The target is an acylphosphatase from Lactonifactor.

Target sequence: MKIRQRLRIMESSNQKDLKIKLFFLADQMGLSGWIQHEAEGIVAAEIQGEEECLNLYLEQSMALYHISKERLICGPAKKGEAAREGLKIG

Starting nanobody, numbered sequentially along the chain: QVQLVESGGGLVQAGGSLRLSCAASGIILGGKVLAWYRQDPGKQRALVARIFRTGTTNYDDSVKGRFTISRDNAKNTVHLQMNSLKPEDTAVYYCNAFRLTKSEDYWGQGTQVTVSS

This is the structural model for those sequences.
Amino acid sequence: MKIRQRLRIMESSNQKDLKIKLFFLADQMGLSGWIQHEAEGIVAAEIQGEEECLNLYLEQSMALYHISKERLICGPAKKGEAAREGLKIG
Amino acid sequence: QVQLVESGGGLVQAGGSLRLSCAASGIILGGKVLAWYRQDPGKQRALVARIFRTGTTNYDDSVKGRFTISRDNAKNTVHLQMNSLKPEDTAVYYCNAFRLTKSEDYWGQGTQVTVSS
Repeated sequence: MKIRQRLRIMESSNQKDLKIKLFFLADQMGLSGWIQHEAEGIVAAEIQGEEECLNLYLEQSMALYHISKERLICGPAKKGEAAREGLKIG
Repeated sequence: QVQLVESGGGLVQAGGSLRLSCAASGIILGGKVLAWYRQDPGKQRALVARIFRTGTTNYDDSVKGRFTISRDNAKNTVHLQMNSLKPEDTAVYYCNAFRLTKSEDYWGQGTQVTVSS
């Protein structure tokens, strides 16, 4: 089932390149959507794809980049067909 | 009604070992990120170890090589093997289960670990 998942991640002082890392991992996994800075120290994203693939993406992101659960805010997931192609970074 | 119940805490001499266990009722731990946190007086709870649904683990630098987190989905439990204990490991330890994307967050009541020199 394809879903769209809204995310906000607070950057730690030890990981100032988090947006770029999140982008490359999503691209490697074939996910689409967008990732951008929302404000200083805050990365926002909406990532879409198969639900299990997105769940694996979130687990790998947290494990590889040592993201604490308090730094990751998941908004409600929406069901939907892909409304856009590819992955954009801003 | 959801409950996480920790056990295995207590008093131990420096250099010793303890094994903490956390049993869940009212929820299934499979599919969740499981963790152990510690809390010092007057401080926020800090991550000690976590284990993802896939078995991938993260550890705080201060416990790497000494502590091992494990999960047993069939028994609905998570464990923390604590070896080479130091007085600095003295704290209340909490079991945590967290569901990604749903922001569900479940906590136990805590178990005291006291390491004497």

All structures and outcomes here are computed, and none rests on a binding measurement.

## Mutant 1

Binder Phe98 goes to Tyr and Thr101 to Leu, both in CDR3. Phe98 rests against target Lys69, while Thr101 only grazes Gln5, Asn55, Leu58 and Cys74. The mutant outperforms the starting design in silico and becomes the parent. Tyr98 adds target Met62, and Leu101 settles against Gln5, Leu54, Asn55 and Leu58. Better hydrophobic packing probably helps, though either mutation could be responsible.

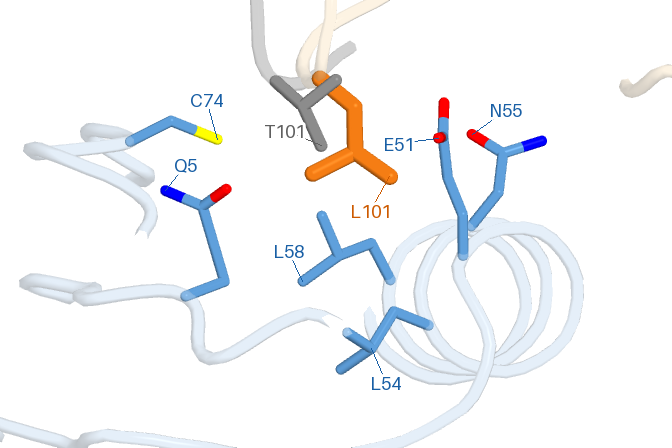
Thr101 to Leu near target Gln5, Leu54, Asn55 and Leu58, with the old side chain gray, the new one orange and target residues blue. Throughout, dashed lines are the polar contacts of just the one model drawn; some don't hold up in repeat predictions, and the text doesn't count them.

## Mutant 2

The mutations are Arg53 to Tyr in CDR2 and Leu100 to Gly. Arg53 forms salt bridges with target Glu52 and Glu59, and Leu100 contacts Met62 and Leu72. The mutant ranks far worse, with no reliable binding mode. Glycine removes a hydrophobic side chain, and the ring at 53 may fit poorly.

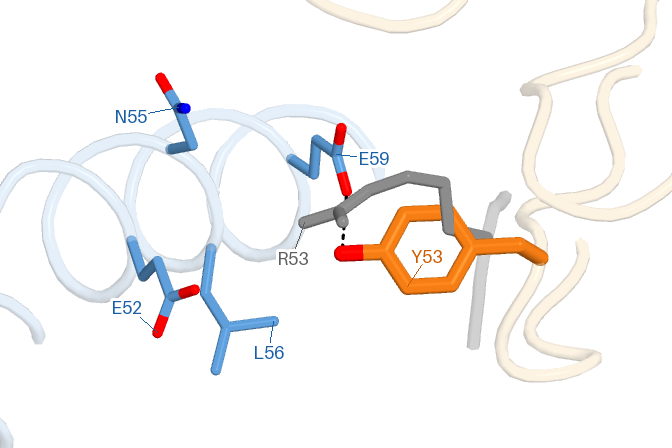
Arg53 to Tyr beside target Glu52 and Glu59.

## Mutant 3

Phe52 to Arg in CDR2 is paired with Leu100 to Phe. Phe52 lies across target Glu59, Met62 and Ala63, and Leu100 also meets Met62. This pair underperforms badly in silico, and the model cannot place it confidently. Either a charge or a larger ring could disturb the packing around Met62.

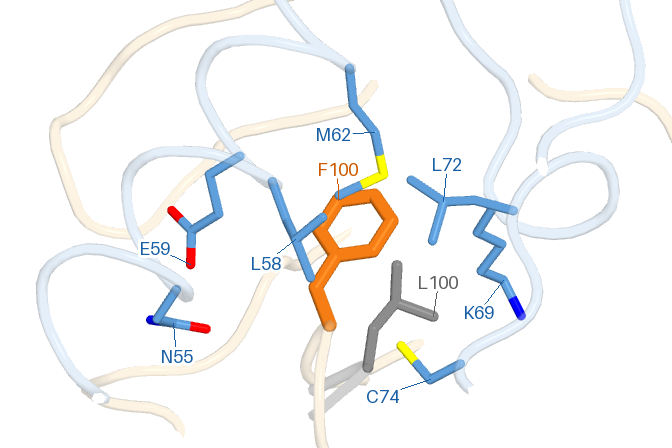
Leu100 to Phe, laid onto the parent's pose, near target Met62, Lys69 and Leu72.

## Mutant 4

Binder Lys102, which forms a salt bridge from CDR3 to target Glu51, becomes Arg. The modelled interaction gets stronger, so this is the new parent. The bridge persists, and binder Asn96 gains a hydrogen bond to target Lys69. Arginine's broad guanidinium group may hold the carboxylate better and steady the loop.

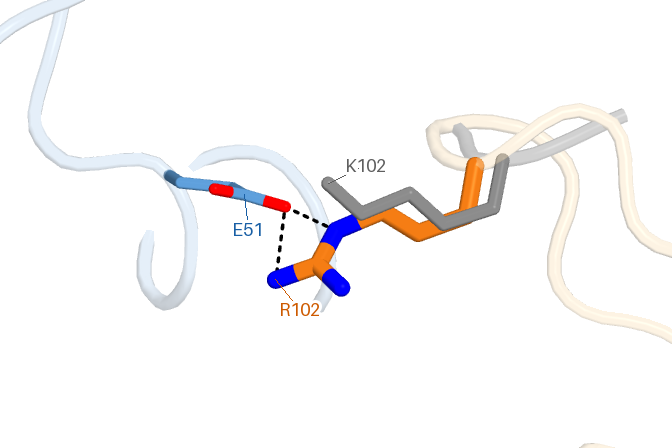
Lys102 to Arg beside target Glu51.

## Mutant 5

Val33 to Phe in CDR1 accompanies Asn96 to Asp. Val33 touches target Glu59, and Asn96 hydrogen-bonds to Lys69. Together they are expected to reduce affinity sharply. Asp96 forms a salt bridge with Lys69, and Phe33 now meets Met62 and Lys69, but binder Tyr98 loses Met62 and Leu100 loses Lys69. The new ring may be crowding its neighbours.

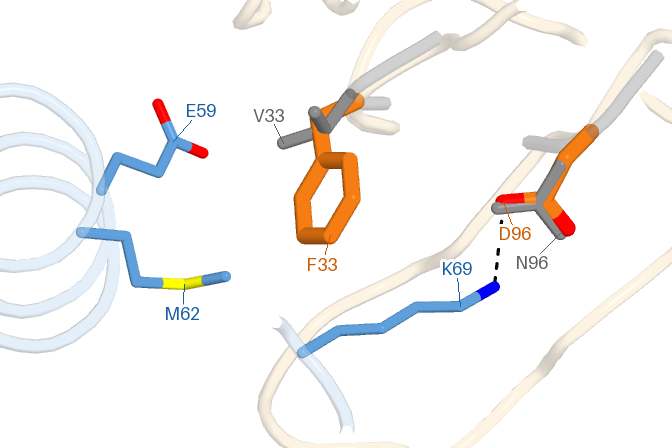
Val33 to Phe and Asn96 to Asp near target Glu59, Met62 and Lys69.

## Mutant 6

Binder Phe52, lying over target Glu59, Met62 and Ala63, changes to Leu. The mutant ranks far below the parent and yields no dependable complex. Leucine is also hydrophobic, so the size and flat face of the ring probably matter on this helix.

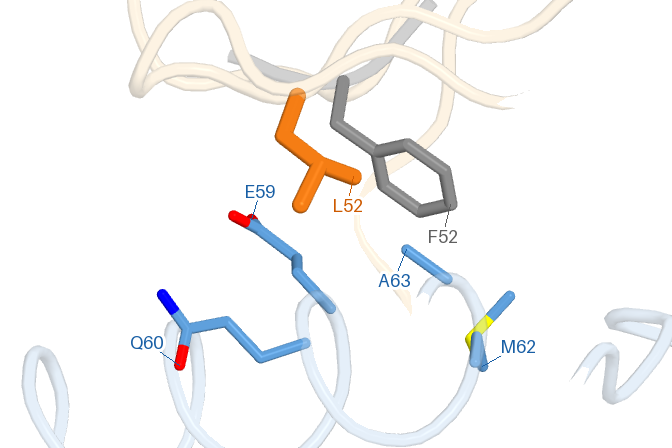
Phe52 to Leu near target Glu59, Met62 and Ala63.

## Mutant 7

Tyr98 goes to Asn and Leu100 to Met. Both old side chains contact target Met62 and Lys69, and Leu100 also reaches Leu72. The modelled interaction gets much weaker, and its geometry is uncertain. A small amide and a flexible methionine may cover this patch poorly, though their effects cannot be separated.

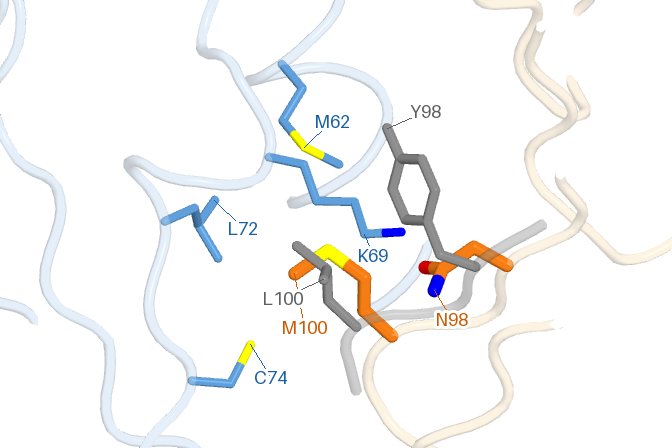
Tyr98 to Asn and Leu100 to Met near target Met62, Lys69 and Leu72.

## Mutant 8

CDR2 takes Phe52 to Tyr and Asn58 to His. Phe52 covers target Glu59, Met62 and Ala63, while Asn58 brushes Met62, Ala63 and His66. In silico the mutant underperforms by a wide margin, without a credible binding mode. There may be no room for the added hydroxyl, the imidazole, or both.

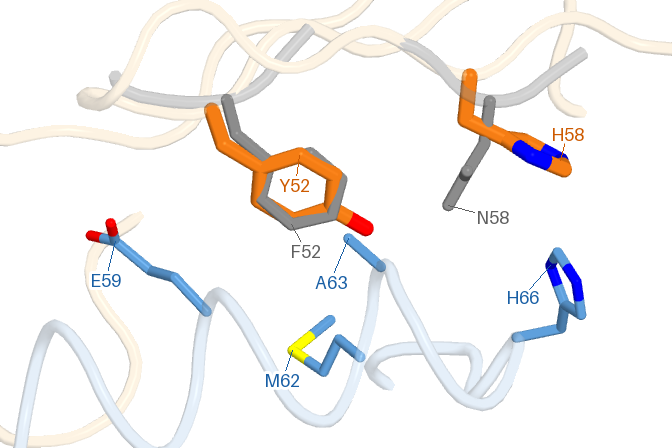
Phe52 to Tyr and Asn58 to His near target Glu59, Met62, Ala63 and His66.

## Mutant 9

Leu101 to Ile comes with Arg102 back to Lys. Leu101 sits against target Gln5, Leu54, Asn55 and Leu58, and Arg102 pairs with Glu51. The result ranks far worse. The salt bridge survives, but Ile101 loses Gln5, and binder Asn96 and Leu100 both release target Lys69. Undoing the mutation from mutant 4 plausibly contributes.

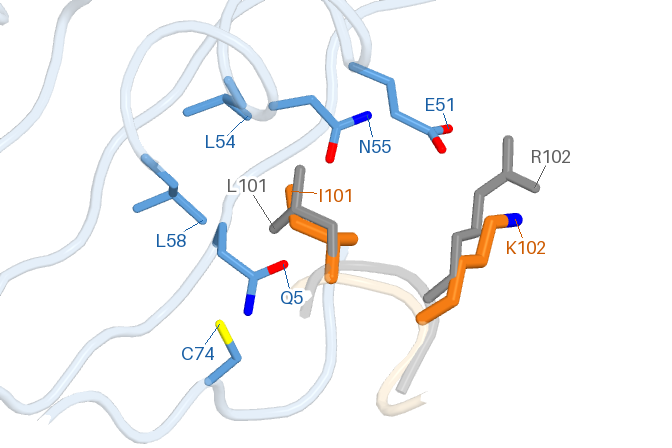
Leu101 to Ile and Arg102 to Lys near target Gln5, Glu51, Leu54 and Leu58.

## Mutant 10

Thr54 in CDR2 becomes Phe, and Asp105 in CDR3 becomes Glu. Thr54 skims target Leu56, and Asp105 forms a salt bridge with Lys69. Predicted affinity falls steeply. Phe54 packs against Leu56, and Glu105 keeps the bridge. Target Lys69 trades binder Asn96 and Leu100 for a hydrogen bond to framework Tyr37, while Leu100 picks up target Leu58. The longer acid may pull the lysine out of position.

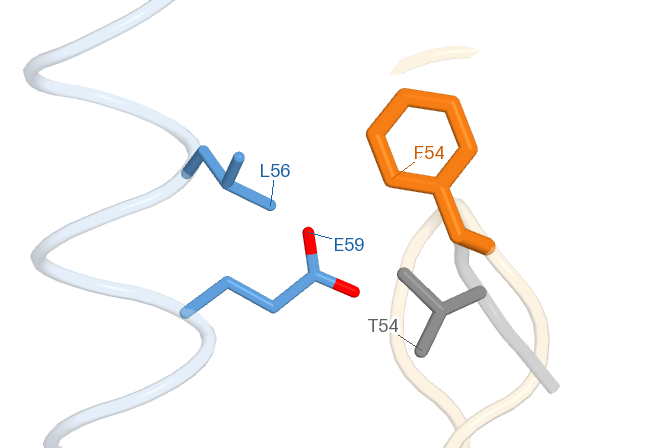
Thr54 to Phe near target Leu56 and Glu59.

## Mutant 11

Arg53 goes to His and Asn58 to Trp. Arg53 pairs with target Glu52 and Glu59, and Asn58 lightly touches Met62, Ala63 and His66. The mutant underperforms heavily in silico, and no trustworthy complex emerges. Rings may be awkward at either position, but there are no contacts to confirm this.

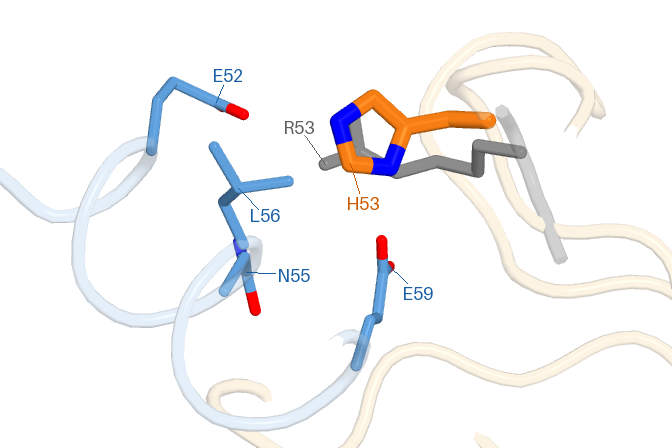
Arg53 to His beside target Glu52 and Glu59.

## Mutant 12

Binder Val33, in contact with target Glu59, changes to Ile. The modelled interaction gets weaker. Ile33 still touches Glu59, but binder Leu100 exchanges target Lys69 for Leu58. Even one extra carbon seems to nudge CDR3, which fits the crowding suspected with Phe33.

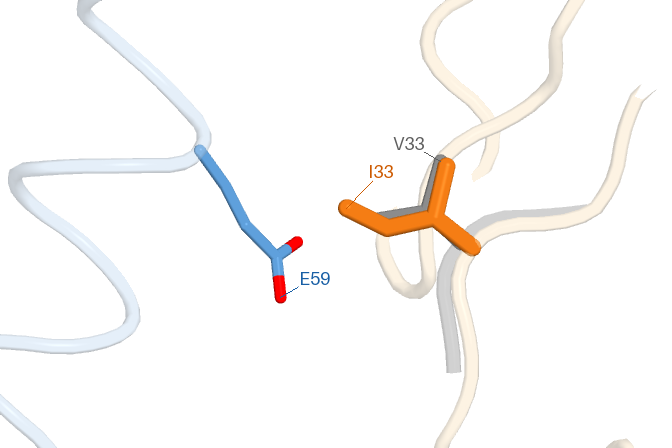
Val33 to Ile beside target Glu59.

## Mutant 13

Leu101 becomes Asp and Arg102 becomes Ser. Leu101 contacts target Gln5, Leu54, Asn55 and Leu58, and Arg102 bridges to Glu51. The pair is expected to reduce affinity greatly. Asp101 only grazes target Cys74, and Ser102 only Leu72. Binder Thr54 gains hydrogen bonds to target Glu59, but Val33, Tyr98 and Leu100 each lose a partner. Removing both a hydrophobic anchor and a salt bridge likely unseats the loop.

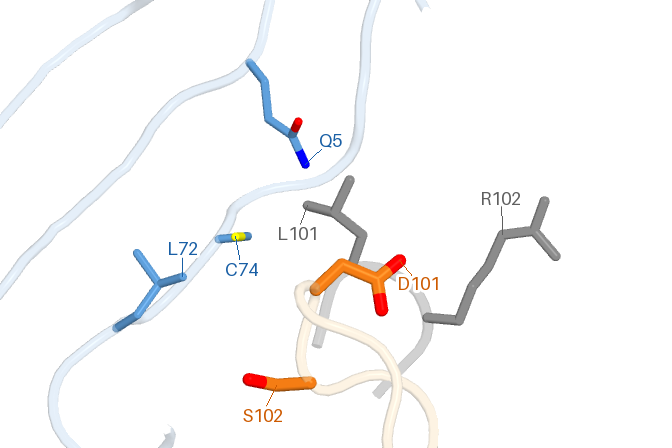
Leu101 to Asp and Arg102 to Ser near target Gln5, Leu72 and Cys74, with the old binder laid onto the new pose.

## Mutant 14

Gly31 to Asp in CDR1 joins Arg53 to Ser. Gly31 has no lasting target contact, whereas Arg53 forms salt bridges with target Glu52 and Glu59. The mutant ranks better and takes over as parent. Ser53 hydrogen-bonds to Glu59 through both backbone and side chain, and Asp31 brushes Asn55 and Glu59. The Arg53 bridges prove dispensable here. A compact donor may suit the site better, although Asp31 could share the credit.

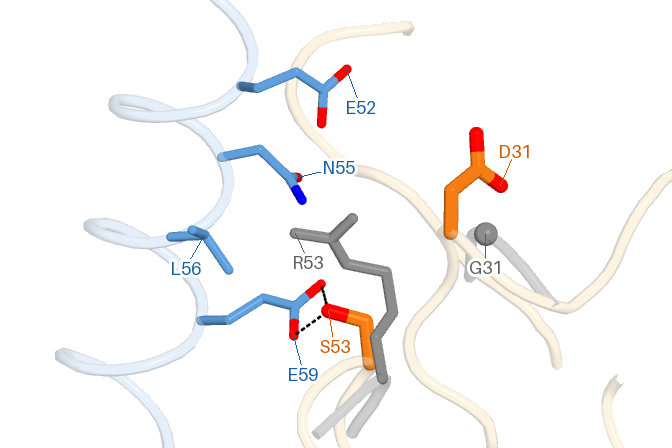
Arg53 to Ser and Gly31 to Asp near target Glu52, Asn55 and Glu59.

## Mutant 15

Binder Leu101, nestled against target Gln5, Leu54, Asn55 and Leu58, goes to Arg. This underperforms the parent in silico. Arg101 hydrogen-bonds to Gln5 and Asn55 and forms a salt bridge with Glu51. However, binder Arg99 loses its own bridge to Glu51, Val33 loses target Glu59, and Tyr98 loses Met62. The new arginine probably competes for an acid that is already well paired.

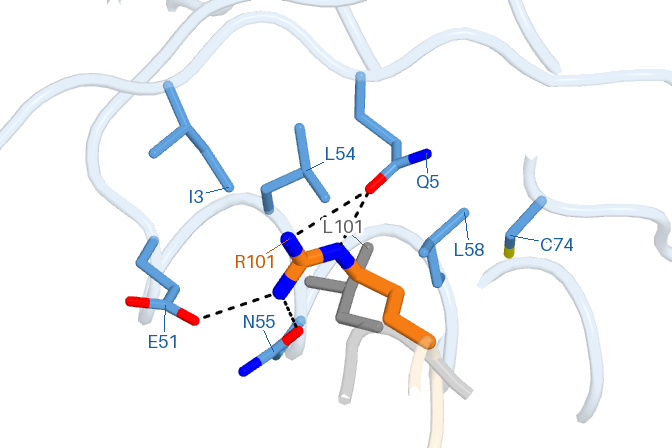
Leu101 to Arg near target Gln5, Glu51, Leu54, Asn55 and Leu58.

## Mutant 16

Binder Leu101, with the same target partners, changes to Ile alone. It ranks about level, and the parent stays. Ile101 keeps those partners and adds target Ile3, so either branched aliphatic side chain appears to fit. This points to Lys102 as the likelier problem in mutant 9, although the parents differ.

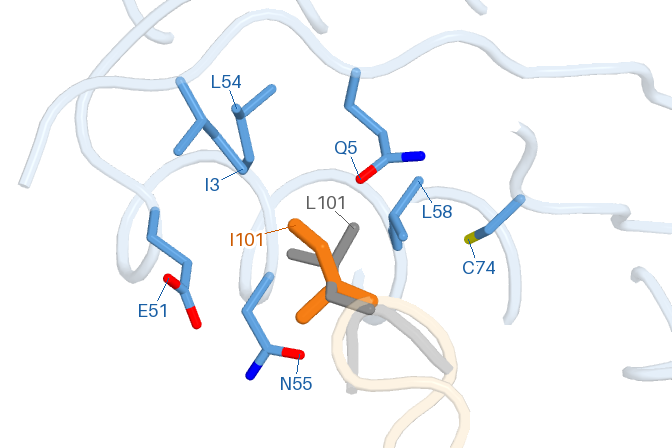
Leu101 to Ile near target Ile3, Gln5, Leu54, Asn55 and Leu58.

## The final design

Mutant 14 is the best overall, ranking far above the start with a confidently predicted interface. It carries Gly31 to Asp, Arg53 to Ser, Phe98 to Tyr, Thr101 to Leu and Lys102 to Arg.

Final sequence: QVQLVESGGGLVQAGGSLRLSCAASGIILGDKVLAWYRQDPGKQRALVARIFSTGTTNYDDSVKGRFTISRDNAKNTVHLQMNSLKPEDTAVYYCNAYRLLRSEDYWGQGTQVTVSS

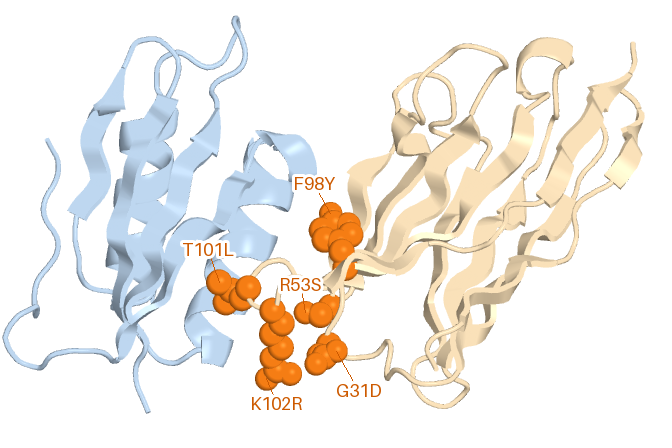
The final complex, with the target pale blue, the binder pale orange and side chains that differ from the start as orange spheres.

## What this target wants

The predictions favor nonpolar cover around target Met62, supplied by binder Phe52, Tyr98 and Leu100. They also favor Leu or Ile at binder 101, against target Leu54 and Leu58.

Polar contacts surround this packing. Binder Arg99 pairs with target Glu51 and Glu52, and Arg outperforms Lys at 102 against Glu51. Target Lys69 takes a hydrogen bond from binder Asn96 and a salt bridge from Asp105. Binder Ser53 holds target Glu59, while binder Arg50 and Asn58 hydrogen-bond to the target backbone at Met62, Ala63 and Ile67.

The predictions argue against replacing binder Phe52, enlarging Val33 or putting a charge at 101. Substitutions at 100 and rings at 53, 54 or 58 also fare poorly, though these appear only in double mutants. A new salt bridge or hydrogen bond is not enough to improve the ranking when neighbouring contacts are lost along the way.